Scientist: The target is a hemerythrin-like domain-containing protein from a Gammaproteobacteria bacterium: MKRSPELIPLSKEHHESLVLAKKCQRIAAAGKHGDIELLCQQIVRTFSGKWEQHFRSEETGIFLLAEAHGGEMAILCGQLREEHDRLREIHRAMKGGDCSGLNAFGELLQTHTRKEERELFPLLEASFSDEQLLLATAKHKKQKGDATNVIKLSLTSCLL

The starting minibinder is: MSKKERLIREELRRLLEEAGITVSEEFFNAIVDAVYEVLNGELGKGFDKFDELIQDSEEYDEIYDILLDVYYEVKALLA

All structures and binding outcomes here are computed predictions, so experiments might show something different.

Is F47V+E73L in the binder a good or bad idea for binding?

Colleague: Bad idea; predicted binding drops sharply. The binder's Phe47, in helix 3, rests against target His15, and its Glu73, in helix 4, pairs with target Arg26. Losing the ring or the charge could be responsible.

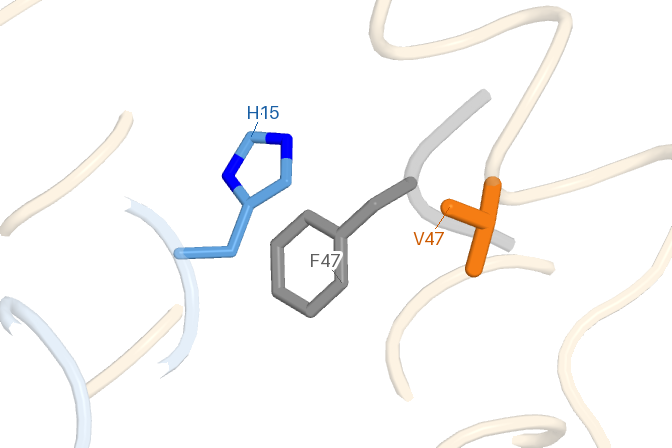
F47V beside target His15 in the earlier pose, with the old side chain gray, the new orange and the target blue. Only one of the repeated predictions is pictured each time, with dashes for its possible hydrogen bonds; the text follows the consensus of the predictions, so the two can differ.

Scientist: Does D56M+Y64N+Y71L strengthen, weaken or preserve binding?

Colleague: Weakens, by this estimate, with no reliable placement. Binder Tyr64 hydrogen-bonds to target His15 and lies against Leu18, which a short asparagine probably cannot match. Methionine also removes the binder's loop Asp56, which bonds to target Met1's backbone.

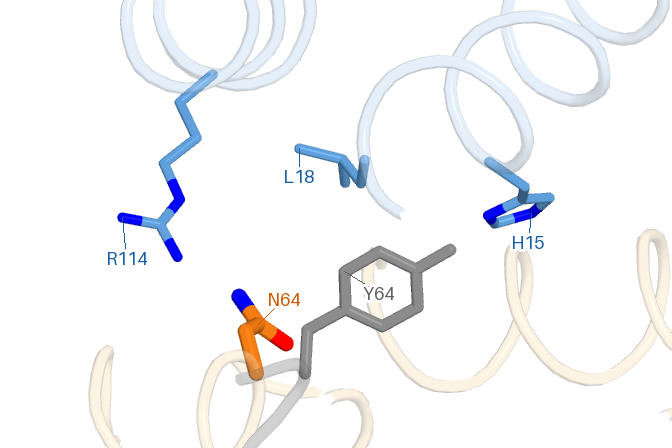
Y64N in the earlier pose, with target His15, Leu18 and Arg114.

Scientist: How does D56E+Y71F rank against the working design?

Colleague: Far below it in predicted binding. Lengthening binder Asp56 might disturb its hydrogen bond, but Tyr71 has no consistent target partner. The contacts hardly explain such a loss.

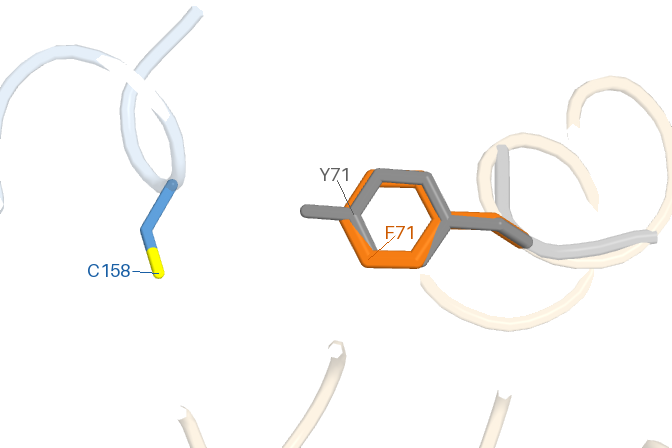
Y71F in the earlier pose, with target Cys158.

Scientist: Is D61N+Y71F a good idea?

Colleague: No, modelled binding falls steeply. Binder Asp61, in helix 4, forms a salt bridge with target Arg114 that neutral asparagine cannot keep. Still, Y71F appears in both this loss and the previous one, so it may contribute.

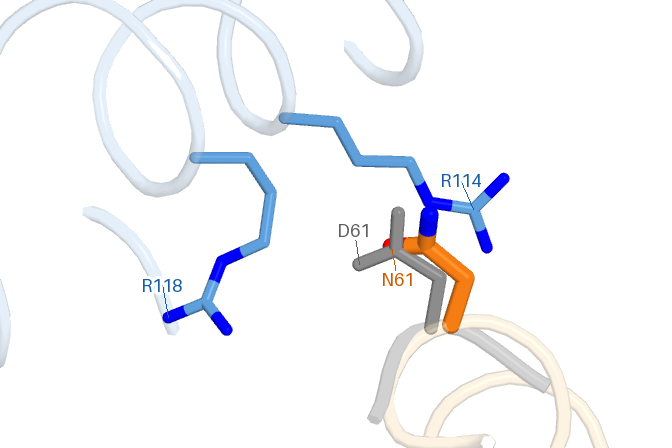
D61N in the earlier pose, with target Arg114 and Arg118.

Scientist: What is your estimate for Q55E+Y72F?

Colleague: It greatly strengthens predicted binding and becomes the working design. In the binder's loop, Glu55 keeps the contact with target Met1 and adds a hydrogen bond to Lys2's backbone. Binder Phe72 gives up tyrosine's bond to target Val19's backbone but still lies against Lys22, Lys23 and Arg26, whose long aliphatic stems can support a ring. Either swap could supply the gain.

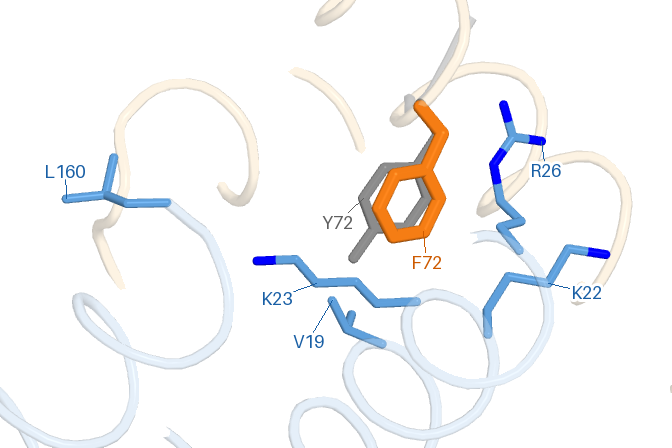
Y72F with target Val19, Lys22, Lys23, Arg26 and Leu160.

Scientist: Where does D61Q+F72W rank?

Colleague: Far below the new working design, as modelled. Binder Asp61 now bridges both Arg114 and Arg118 on the target, and glutamine lacks that charge. Tryptophan may also be too bulky at binder position 72, though no dependable pose shows this.

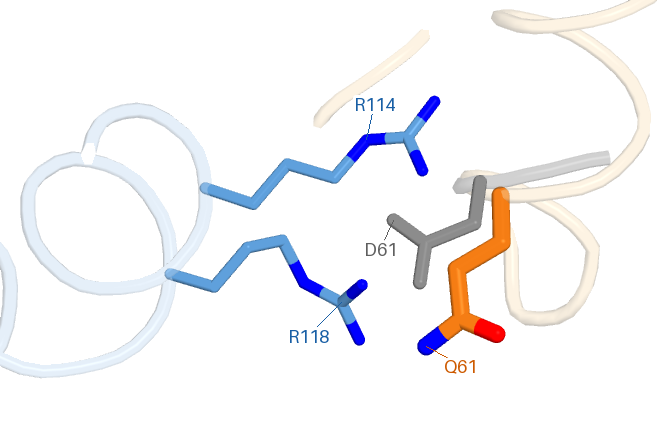
D61Q in the earlier pose, with target Arg114 and Arg118.

Scientist: D61A+D65N: good idea or bad?

Colleague: Bad; expected affinity drops a long way. Both binder aspartates, a helical turn apart, pair with target Arg114. Neutralizing them probably leaves that positive patch without partners.

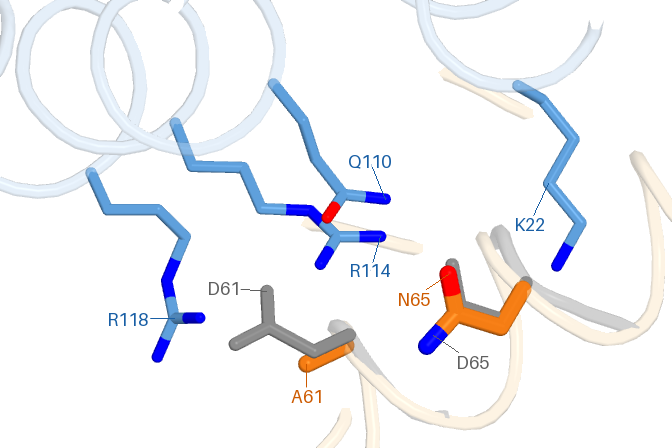
D61A+D65N in the earlier pose, with target Lys22, Gln110, Arg114 and Arg118.

Scientist: Would F47P+L68T strengthen or weaken binding?

Colleague: Weaken it greatly, by this estimate. Binder Leu68 sits against target Leu18, Val19 and Lys22, a largely greasy contact that likely suits small, polar threonine poorly. Proline removes the binder's ring beside target His15 and may distort helix 3.

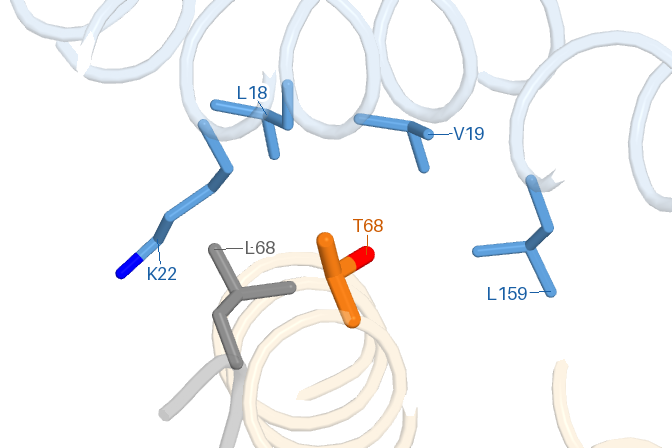
L68T with target Leu18, Val19, Lys22 and Leu159.

Scientist: How does D61Y+Y64I compare with the working design?

Colleague: It is predicted to rank far below. Tyrosine cannot replace binder Asp61's salt bridges to target Arg114 and Arg118, and isoleucine lacks the hydroxyl for bonding to target His15. Their separate costs are unknown.

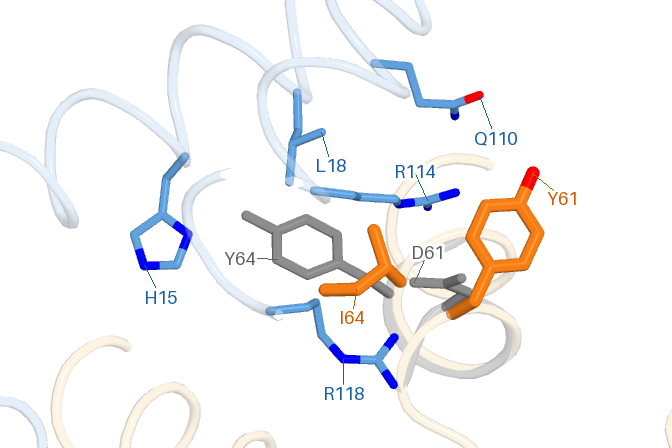
D61Y+Y64I in the earlier pose, with target His15, Leu18, Arg114 and Arg118.

Scientist: Is F27Y+F50W+A76E a good or bad idea?

Colleague: Good idea; predicted affinity rises, and all three swaps stay. Binder Glu76, in helix 4, adds a salt bridge to target Arg26 where alanine had no regular contact. That is a plausible cause, though not isolated. The binder's Trp50 only grazes target His15, its Tyr27 finds no steady partner, and its Glu55 stops packing against target Met1.

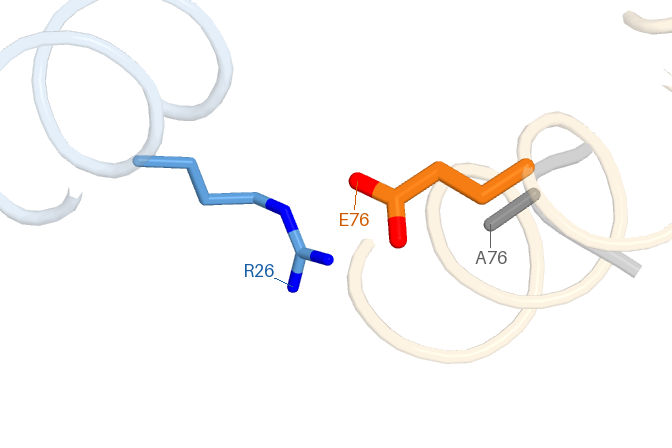
A76E with target Arg26.

Scientist: What do you estimate for F47E+D51Q+E73L?

Colleague: Much weaker computed binding. The binder shifts as its residues 47 and 51 leave target His15: Glu47 bonds to target Ser154 and Thr156, and Gln51 leans on target Lys12. Salt bridges from binder positions 48 and 73 to target Lys12 and Arg26 disappear. A new contact between binder Tyr71 and target Leu159 apparently cannot compensate.

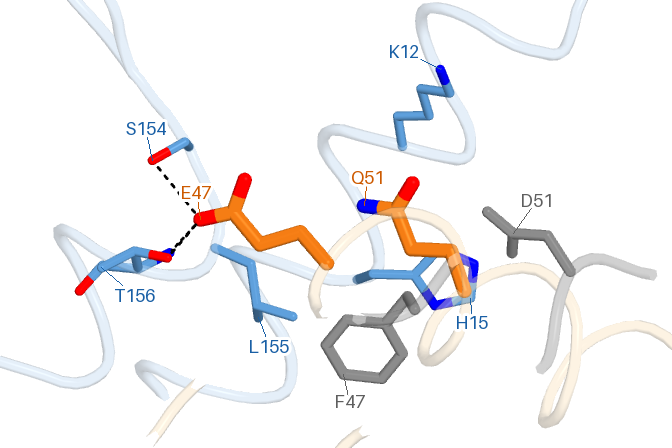
F47E+D51Q with target Lys12, His15, Ser154 and Thr156, the old binder overlaid on the new pose.

Scientist: Where would you rank D56E+E73D?

Colleague: Above the working design in predicted binding, so both are kept. Binder Asp73 retains the bridge to target Arg26, and binder Asp69 gains packing against target Lys22. In the binder's loop, Glu56 brushes target Met1, where Asp56 no longer had a steady contact. These small changes leave the cause unclear, but D56E, earlier part of a large loss, seems tolerable here.

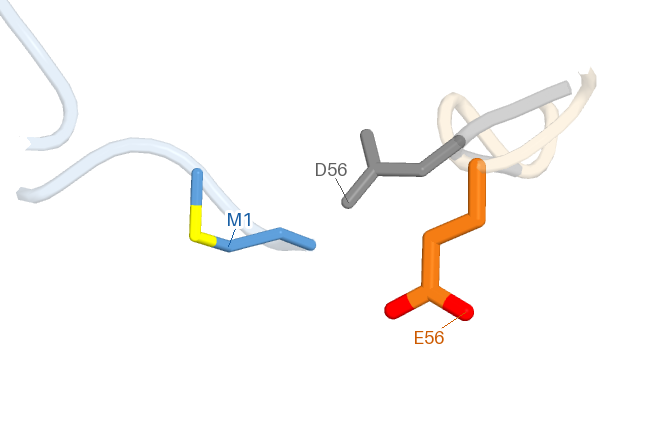
D56E with target Met1.

Scientist: Is V38L+D51R a good idea?

Colleague: No, predicted binding drops. Binder Asp51 hydrogen-bonds to target His15, whereas arginine only skims target Arg3 and Ser11 and brings positive charge to a basic surface. Binder Leu38, in helix 2, reaches target His15 and Val19, but binder Phe47 loses Val19. The losses seem to outweigh the contacts gained here and elsewhere.

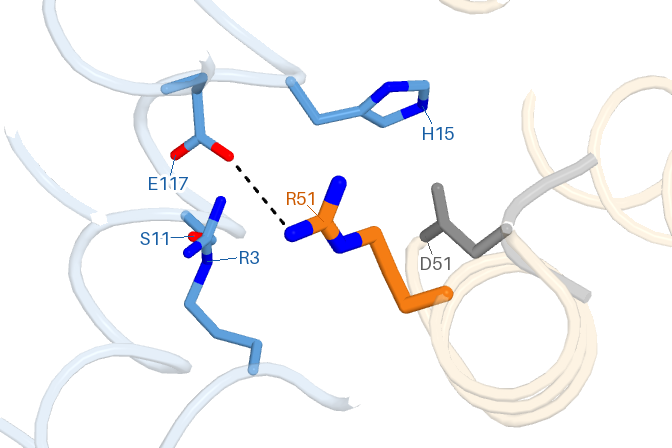
D51R with target Arg3, Ser11, His15 and Glu117.

Scientist: Does D65I+L68H+E76D strengthen, weaken or preserve binding?

Colleague: Weakens it severely, by this estimate. Isoleucine cannot make binder Asp65's polar links to target Gln110 and Arg114. Histidine puts polarity where binder Leu68 meets target Leu18 and Val19, and shortening binder Glu76 may strain its bridge to target Arg26. Without a trustworthy pose, these remain inferences.

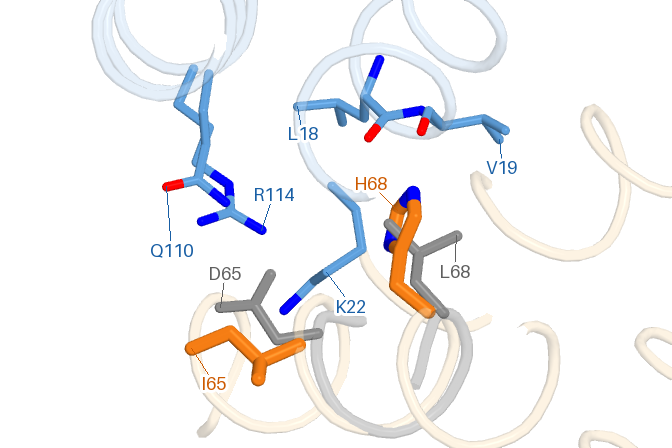
D65I+L68H in the earlier pose, with target Leu18, Val19, Lys22, Gln110 and Arg114.

Scientist: How does I54D+L67G rank?

Colleague: Above the working design, as predicted, and both carry forward. In the binder's loop, Asp54 pairs with target Arg118, where isoleucine had no lasting contact. Binder Asp51 gains a bridge to target Lys12, while binder Asp65 switches from target Arg114 to Lys22. Better charge pairing may explain the gain, though Gly67, without a target contact, could act indirectly.

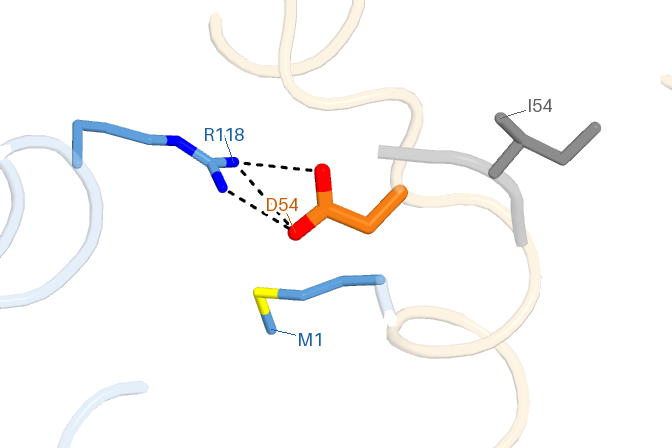
I54D with target Met1 and Arg118.

Scientist: F47Y+D65V: good idea or bad?

Colleague: Bad idea; modelled binding falls sharply, and the binder sits differently. Its Phe47 covers target His15, Glu16 and Val19, while tyrosine keeps only His15. Valine trades binder Asp65's links to target Lys22 and Gln110 for a contact with Arg3. Either swap could drive the move.

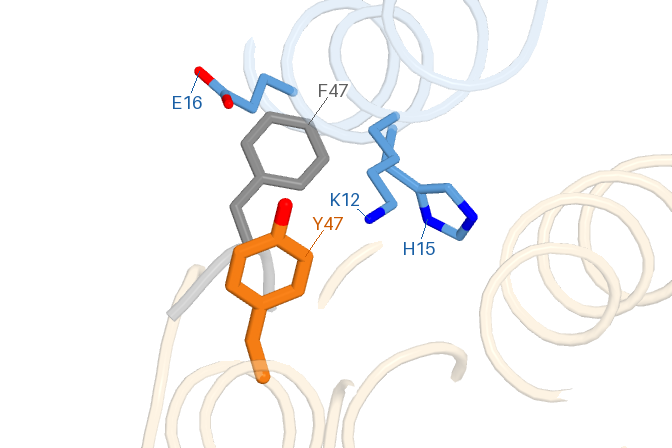
F47Y with target Lys12, His15 and Glu16, the old binder overlaid on the new pose.

Scientist: Which design is best overall?

Colleague: The one carrying F27Y+F50W+I54D+Q55E+D56E+L67G+Y72F+E73D+A76E, predicted to bind far better than the start, with a confidently modelled interface: MSKKERLIREELRRLLEEAGITVSEEYFNAIVDAVYEVLNGELGKGFDKWDELDEESEEYDEIYDIGLDVYFDVKELLA

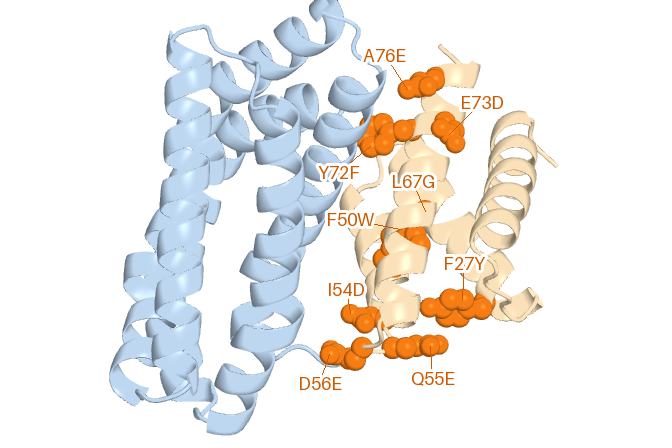
The final complex, with the target pale blue, the binder pale orange and changed side chains as orange spheres.

Scientist: What does this target want from a binder?

Colleague: The predictions favor acids around a hydrophobic center. In that center, binder Phe47, Tyr64, Leu68 and Phe72 cover the target helix from His15 to Arg26, with binder Tyr64 and Asp51 hydrogen-bonding to His15. Around it, binder acids at 48 and 51 meet target Lys12, those at 54 and 61 serve the target's Arg114 and Arg118 patch, and those at 65, 69, 73 and 76 serve its Lys22 and Arg26 patch. Either aspartate or glutamate makes the bridge from 73.

The predictions disfavor designs that remove the binder's negative charge at 51, 61, 65 or 73, replace its Phe47, Tyr64, Leu68 or Tyr71, or put tryptophan at 72. Every swap comes with others, so each single-position preference is an inference.